The target is a SEA domain-containing protein from the Patescibacteria group, and the sequence used here may be just one domain of it. The binder is a nanobody, numbered sequentially along its chain rather than by an antibody scheme. Every structure and outcome here is predicted by computer, and none has been measured.

Target sequence: MNMTKLLKQGDFFKSSDLSLAVTISLWFPLDLIDKTNPKRAEFIFKREQGLDELVESYWSGKLRIEPKQFTSQMRIIKSRLYEN

Starting nanobody: QVQLVESGGGLVQAGGSLRLSCAASRSISNFLIMGWYRQAPGKQRELVADIIGEDNTRYADSVKGRFTIARDNAKNTAYLQMNSLKPEDTAVYYCNALPPGRGGEHLWGQGTQVTVSS

The two are predicted to dock like this:
């Protein structure tokens, strides 16, 4: 099965912003980290119900996250990012 | 661990009303989704209503105009007001939530029976 069959246009949210990706990963599983450009990894999430609303809340400054939960998740995502 | 406990189910005549409550054992202020699903005997579990964030509500077509969902973060509780009940609303109603920090895994309550007699 090729990537085109698994990845529909508009079915995914992508961002190179680490802090946003860590934030999203608190509620939605991180699908893939695209490291094709090693200087600009892209974090890829399947677009599921609630994701777009979460991203809007993040940028509008309305989102509230417990600090230790965020920093713990940051460590997990960074570990995955720098793995191999 | 966070637990969800439903209450307010029971037996009611068609045309009647019930209010379901879902109480969480911890703060729900950072839950992205709170909602209800229902499952009738022999059927698959289906979405009834949910709230995404603070005020983005969704309803199944079969309940629009009759059911109202609300969340009260101060009481760590979500509510489902069910009006104009019909026999086809008979089901076990399950509270559902999406908290942060569980890898995207939803929490489920144990369910509360709603039975609507004709």
């Amino acid at each position: 099965m090729n990537m085109t069959k698994l990845l529909k246009q508009g079915d995914f949210f992508k961002s190179s912003d680490l802090s946003l990706a860590v934030t999203i990963s608190l509620w939605f599983p991180l699908d893939l980290i695209d490291k094709t450009n090693p200087k600009r990894a892209e974090f890829i999430f399947k677009r599921e119900q609630g994701l777009d609303e979460l991203v809007e809340s993040y940028w509008s400054g309305k989102l509230r996250i417990e600090p230790k939960q965020f920093t713990s998740q940051m460590r997990i995502i960074k570990s995955r990012l720098y793995e191999n | 661990q966070v637990q969800l406990v439903e209450s307010g189910g029971g037996l009611v005549q068609a045309g009647g009303s019930l209010r379901l409550s879902c109480a969480a054992s911890r703060s729900i202020s950072n839950f992205l989704i709170m909602g209800w699903y229902r499952q009738a005997p022999g059927k698959q579990r289906e979405l009834v209503a949910d709230i995404i964030g603070e005020d983005n509500t969704r309803y199944a077509d079969s309940v629009k105009g009759r059911f109202t969902i609300a969340r009260d973060n101060a009481k760590n509780t979500a509510y489902l007001q069910m009006n104009s009940l019909k026999p086809e609303d008979t089901a076990v109603y399950y509270c559902n939530a999406l908290p942060p920090g569980r890898g995207g895994e939803h929490l489920w309550g144990q369910g509360t029976q709603v039975t609507v007699s004709s």

The site combines helical residues of the target (Leu26, Trp27, Glu53, Leu54, Ser57 and Gln69) with loop residues (Phe28, Pro29, Gln49, Gly50 and Leu63 through Glu66). The nanobody approaches it with its three binding loops, CDR1, CDR2 and CDR3. Each variant is built from and compared with the best design so far, called the reference, which at first is the starting nanobody.

What happens when the binder takes Arg58 to Tyr, Gly103 to Ile and Gly104 to Val? Arg58 in CDR2 rests against the target's Gln49. In CDR3, both glycines graze the target's Pro29, and Gly104 also brushes Trp27 and Phe28. The modelled interface deteriorates sharply, leaving no reliable pose. Branched side chains may deny the loop the room and flexibility that glycine allows, though the three mutations cannot be judged separately.

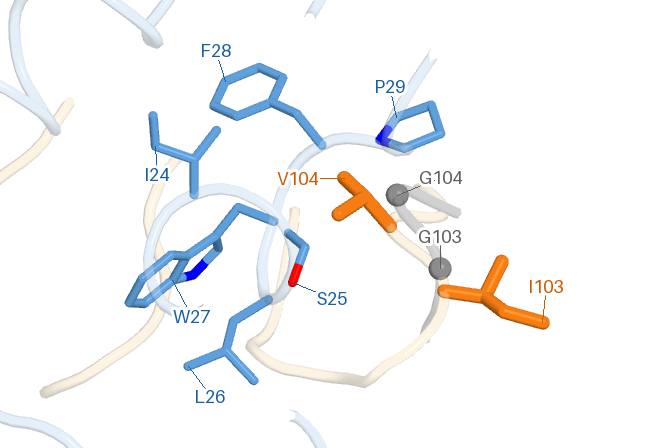
Gly103 to Ile and Gly104 to Val, laid onto the earlier pose near target residues Ile24 through Pro29, with old side chains gray, new ones orange and the target blue. Each close-up shows one of several predicted models, with close polar atoms joined by dashes; a bond that most other predictions lack is treated as absent in the text.

How does Ile33 to Thr fare? This CDR1 residue makes only glancing contact with the target's Gln49. The mutation is predicted to be harmful, and the nanobody's placement becomes uncertain. So faint a contact hardly explains that, but the larger, nonpolar isoleucine may help support the binding loops.

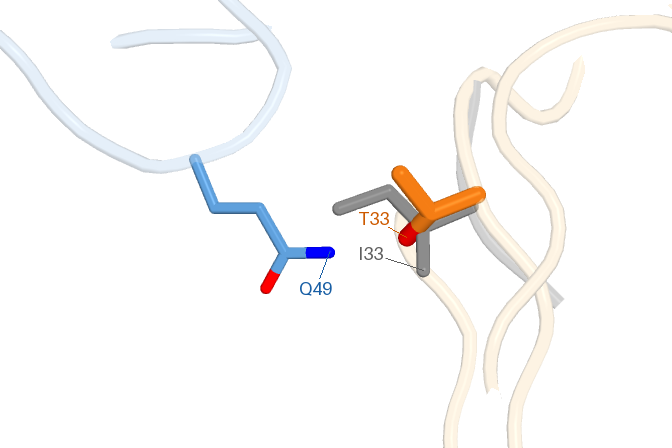
Ile33 to Thr beside the target's Gln49.

What about Arg58 to Thr with Leu98 to Ser? Arg58 lies along the target's Gln49, while Leu98 in CDR3 sits against its aromatic pair, Trp27 and Phe28. Together the mutations are predicted to diminish binding greatly, and no dependable pose emerges. A small, polar serine would probably leave those rings poorly covered, although shortening Arg58 could contribute too.

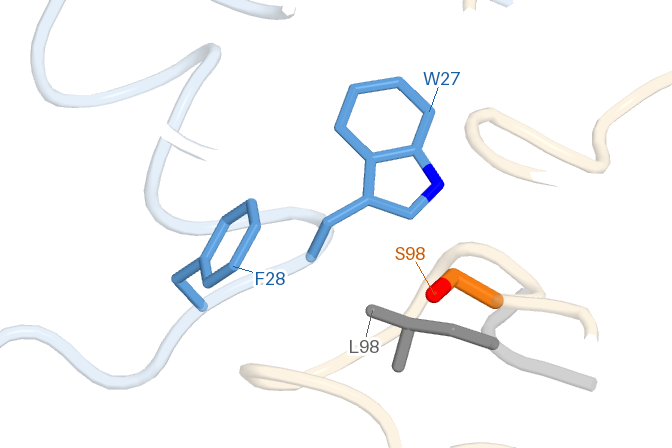
Leu98 to Ser next to the target's Trp27 and Phe28.

What comes of Asn30 to Asp with Leu98 to Phe? Asn30 in CDR1 has a backbone-mediated hydrogen bond to the target's Trp27, and Leu98 touches Trp27 and Phe28. The modelled interaction gets much stronger, and this variant becomes the reference. Phe98 contacts both rings and adds a hydrogen bond to Trp27 involving the backbone. Asp30 only skims the target's Trp27 and Arg64, and the binder's Ile52 loses touch with target Gly50. A broad aromatic face meeting two others is the likeliest source of the gain, but Asp30 may share the credit.

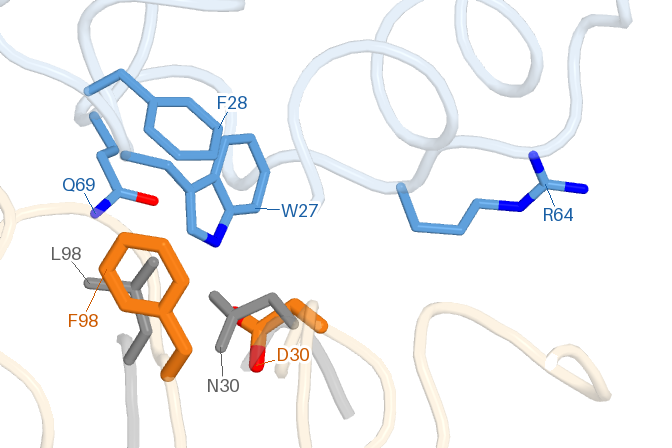
Leu98 to Phe and Asn30 to Asp among the target's Trp27, Phe28, Arg64 and Gln69.

Does Phe98 to Tyr make a difference? Phe98 lies against the target's Trp27 and Phe28, and tyrosine adds just a hydroxyl to its ring. That addition is predicted to be very harmful, with no trustworthy pose remaining. The ring tip may sit where a polar group has neither space nor a hydrogen-bonding partner.

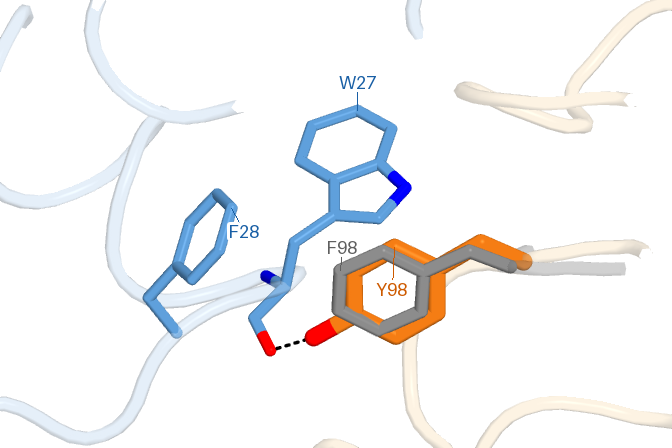
Phe98 to Tyr beside the target's Trp27 and Phe28.

How does the interface respond to Gly104 to Gln? In the reference, Gly104 forms a backbone-to-backbone hydrogen bond with the target's Trp27. The modelled interface deteriorates badly. Gln104 hydrogen-bonds to the backbone of the target's Ser25 and presses against Trp27, Phe28 and Pro29, but the original bond is gone, and the binder's Ile52 parts from target Gln49. The new contacts apparently cannot replace the close backbone approach that glycine permits.

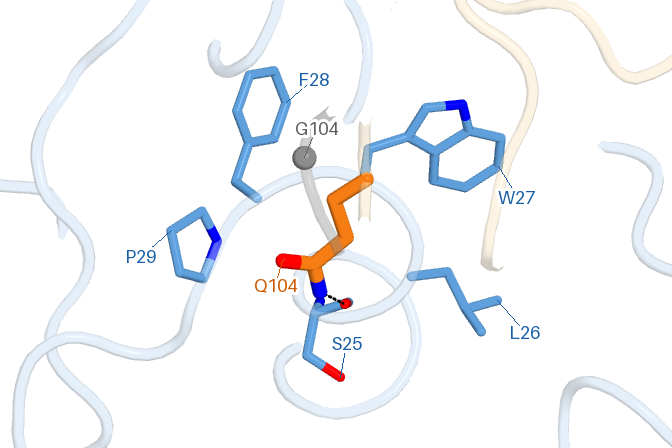
Gly104 to Gln alongside target residues Ser25 through Pro29.

What if Ile52 to Phe, Pro100 to Val and Gly101 to Tyr arrive together? Ile52 in CDR2 touches the target's Gln49 and Glu53. In CDR3, Pro100 meets target Trp27 and Gln69, and Gly101 hydrogen-bonds backbone to backbone with target Leu26. The modelled interaction gets far weaker, and the pose is no longer well defined. Two new rings could crowd the interface, and replacing proline and glycine could reshape CDR3, but no single cause can be picked out.

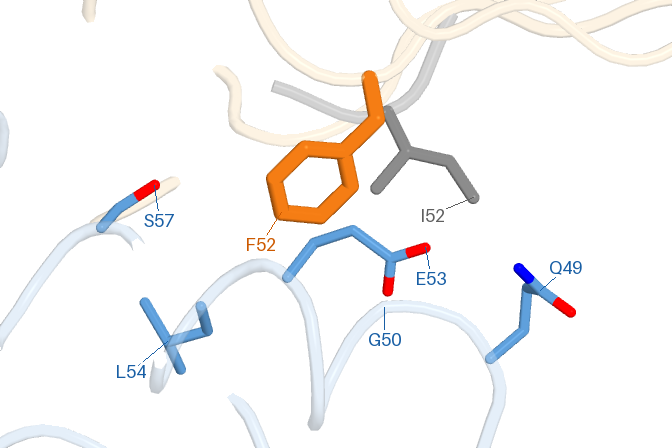
Ile52 to Phe, laid onto the earlier pose near the target's Gln49, Gly50, Glu53, Leu54 and Ser57.

What does Gly53 to Leu do? The binder's Gly53, in CDR2, has no consistent contact with the target. The mutation is predicted to boost binding and is carried into the reference. Leu53 settles against the target's Glu53, while the binder's Ile33 and Ile52 gain contact with target Gln49 and Gly50, respectively. Phe98 loses its hydrogen bond to target Trp27. Leucine probably fills empty space beside the helix, where even a charged glutamate offers a nonpolar stem to lean on.

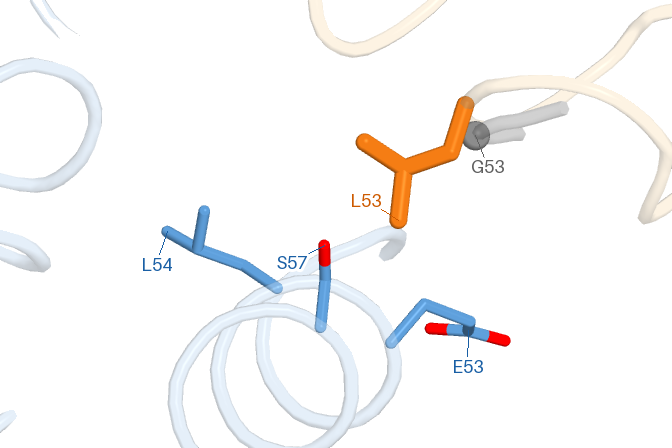
Gly53 to Leu near the target's Glu53, Leu54 and Ser57.

Where does Leu32 to Met lead? Leu32 in CDR1 nestles among the target's Trp27, Phe28, Gly50 and Leu54. Predicted binding falls steeply. Met32 reaches the same residues, and only its neighbor Ile33 loses a contact, with target Gln49, so the contacts explain little of the drop. Compact, branched leucine may fit this hollow better than a flexible, unbranched chain.

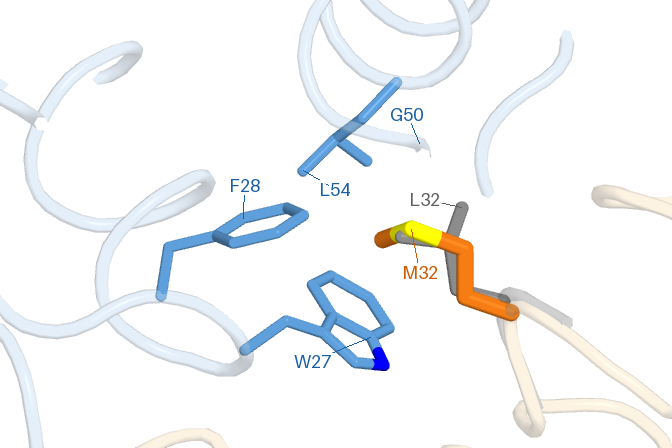
Leu32 to Met among the target's Trp27, Phe28, Gly50 and Leu54.

And how about Phe98 to Met on its own? Phe98 still covers the target's Trp27 and Phe28. The modelled interaction gets weaker, even though Met98 touches both. Because only this position changes, the result suggests that phenylalanine's flat, rigid ring offers something beyond being hydrophobic.

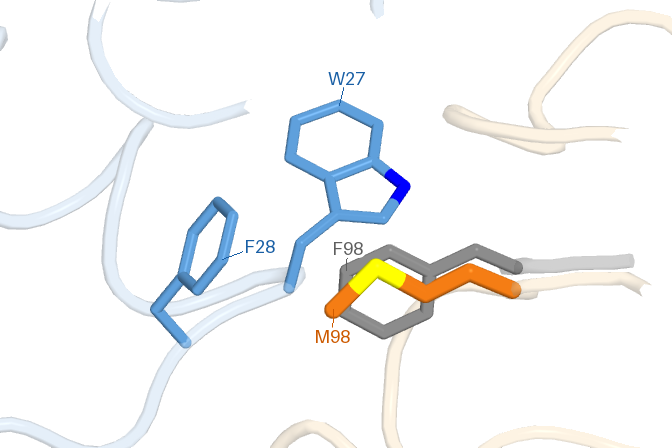
Phe98 to Met against the target's Trp27 and Phe28.

What follows from combining Leu53 to Gly, Phe98 to Met and Pro100 to Val? Leu53 leans on the target's Glu53, Phe98 on its aromatic pair, and Pro100 on its Leu26, Trp27 and Gln69. This combination is predicted to diminish binding severely. Met98 and Val100 keep their partners, but Gly53 has none. The binder's Leu32 also loses target Gly50, and Arg58 loses a hydrogen bond it makes to target Gln49 in the reference. Glycine at 53 and methionine at 98 have each fared worse in single comparisons, so the cost of Val100 remains unknown.

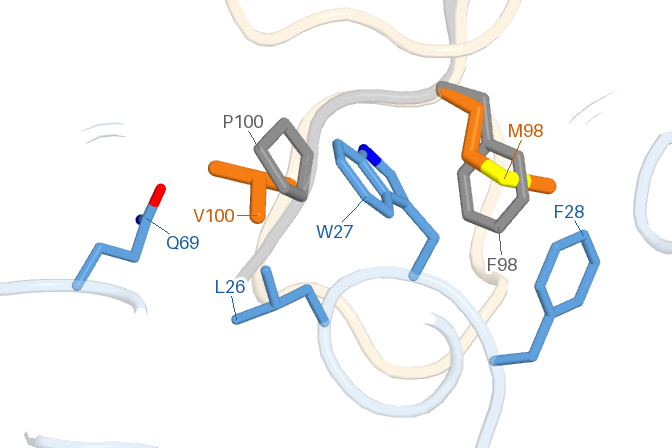
Pro100 to Val and Phe98 to Met near the target's Leu26, Trp27, Phe28 and Gln69.

How do Leu32 to Phe, Phe98 to Leu and Pro100 to Gln work together? All three original residues touch the target's Trp27, with Leu32 also reaching its Gly50 and Leu54, and Pro100 its Leu26 and Gln69. The modelled interface deteriorates drastically and yields no credible pose. Changing the shapes on three sides of one tryptophan probably disrupts the fit, though the blame cannot be divided.

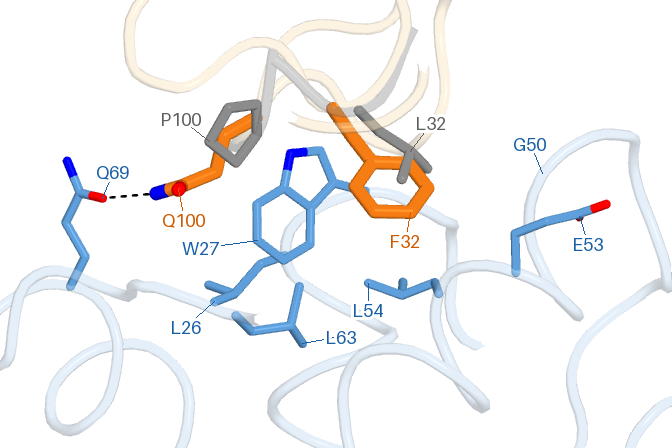
Leu32 to Phe and Pro100 to Gln, with target residues including Leu26, Trp27, Gly50, Leu54 and Gln69.

What is the effect of Leu53 to Val with Phe98 to Trp? Leu53 contacts the target's Glu53, and Phe98 its Trp27 and Phe28. The pair is predicted to be harmful. Val53 meets target Ser57 instead, while Trp98 keeps both aromatic partners and gains a backbone-mediated hydrogen bond to Trp27. The binder's Asn56 packs against target Glu53, and Pro100 adds a hydrogen bond to target Gln69. However, Leu32 loses target Gly50, Ile33 loses target Gln49, and Gly104 loses its bond to target Trp27. A larger ring, a shorter CDR2 side chain or both may be shifting the nanobody.

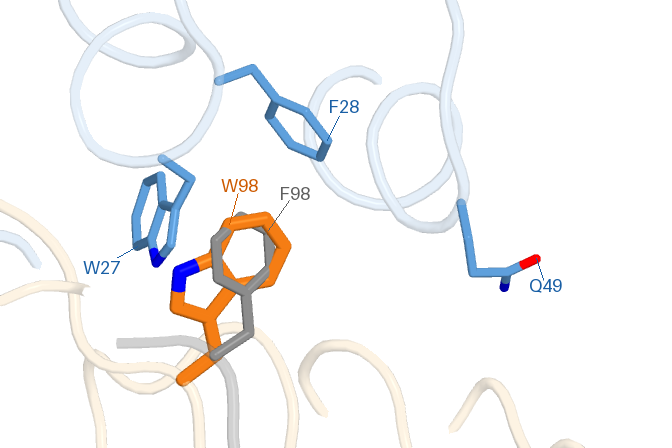
Phe98 to Trp near the target's Trp27, Phe28 and Gln49.

What results from Ile52 to Ala, Phe98 to Ile and Gly103 to Tyr? Ile52 spans the target's Gln49, Gly50 and Glu53, Phe98 covers its aromatic pair, and Gly103 lightly brushes its Trp27 and Pro29. The modelled interaction gets much weaker, with no convincing placement of the nanobody. Trimming two packing residues while adding bulk to CDR3 offers several plausible causes, none tested separately.

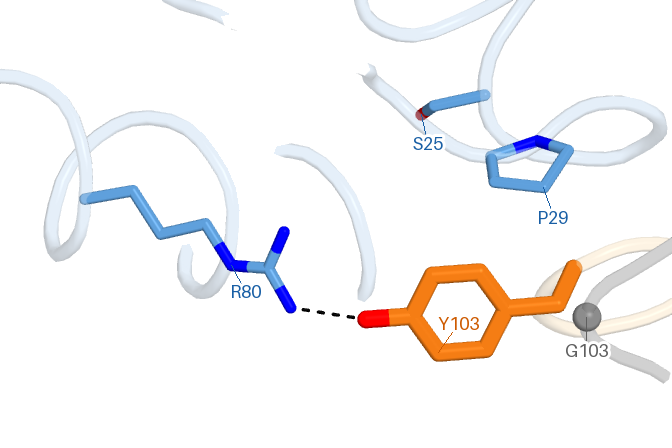
Gly103 to Tyr near the target's Ser25, Pro29 and Arg80.

How does the design take Arg58 to Leu with Gly104 to Val? Arg58 both packs against and hydrogen-bonds to the target's Gln49, and Gly104 bonds to the backbone of target Trp27. These mutations are predicted to diminish binding. Leu58 scarcely reaches Gln49, Val104 holds no lasting contact, and Pro100 loses target Leu26. The binder's Asn56 and Arg102 pick up packing with target Glu53 and Ile76, respectively, and Phe98 regains its bond to target Trp27. Those additions seem not to offset the two lost hydrogen bonds.

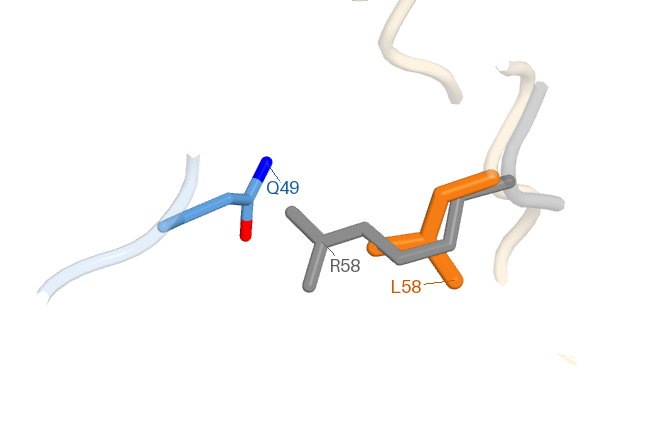
Arg58 to Leu beside the target's Gln49.

What happens with Ser29 to Phe, Met34 to Ile and Arg102 to Met? Ser29 and Met34 in CDR1 have no regular contact with the target, and Arg102 in CDR3 only grazes its Leu26. The modelled interface improves, and all three mutations enter the reference. Phe29 lies across the target's Arg64, Ile65 and Glu66, while Ile34 stays out of contact and Met102 still just skims Leu26. The ring probably helps by covering the isoleucine and the nonpolar stems of its charged neighbors, although no variant isolates it.

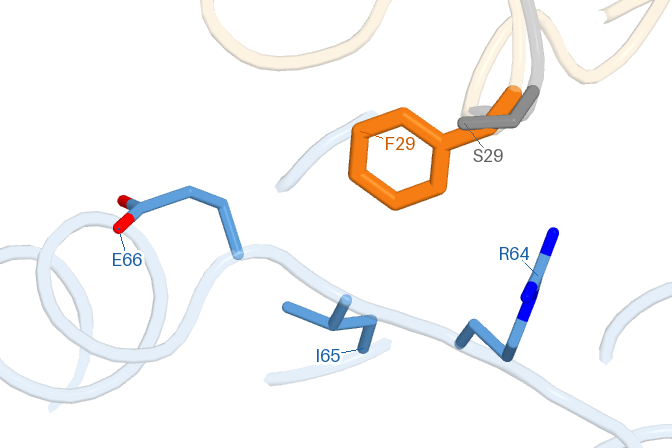
Ser29 to Phe beside the target's Arg64, Ile65 and Glu66.

This last variant is the best overall, with a confidently modelled interface and much stronger predicted binding than the starting nanobody. It carries Ser29 to Phe, Asn30 to Asp, Met34 to Ile, Gly53 to Leu, Leu98 to Phe and Arg102 to Met.

Final nanobody: QVQLVESGGGLVQAGGSLRLSCAASRSIFDFLIIGWYRQAPGKQRELVADIILEDNTRYADSVKGRFTIARDNAKNTAYLQMNSLKPEDTAVYYCNAFPPGMGGEHLWGQGTQVTVSS

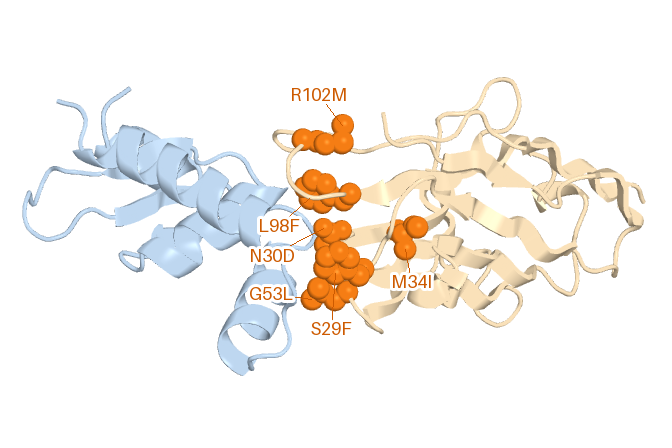
The whole final complex, with the target pale blue, the binder pale orange and side chains that differ from the start as orange spheres.

Above all, the predictions favor a closely fitted, nonpolar surface around the target's Trp27 and Phe28. On the binder, that means leucine at 32 and phenylalanine at 98, with Pro100 alongside. The backbones of Gly101 and Gly104 bond to target Leu26 and Trp27, and Asp30 also bonds to Trp27 in the final model. Against the target's stretch from Gln49 to Glu53, the favored design uses hydrophobic Ile33, Ile52 and Leu53, supported by Arg58 and a hydrogen bond from Asn56. An aromatic ring at 29 appears to extend the interface onto target Arg64 through Glu66.

The predictions argue against a polar ring tip at 98, methionine at 32 or 98, threonine at 33 and added bulk at 104. The binder's positions 52, 58, 100, 101 and 103 change only in combination with others, so the case for preserving them is less certain. Overall, the models favor keeping the shapes around Trp27 exact and adding nonpolar side chains where the edge of the interface has room.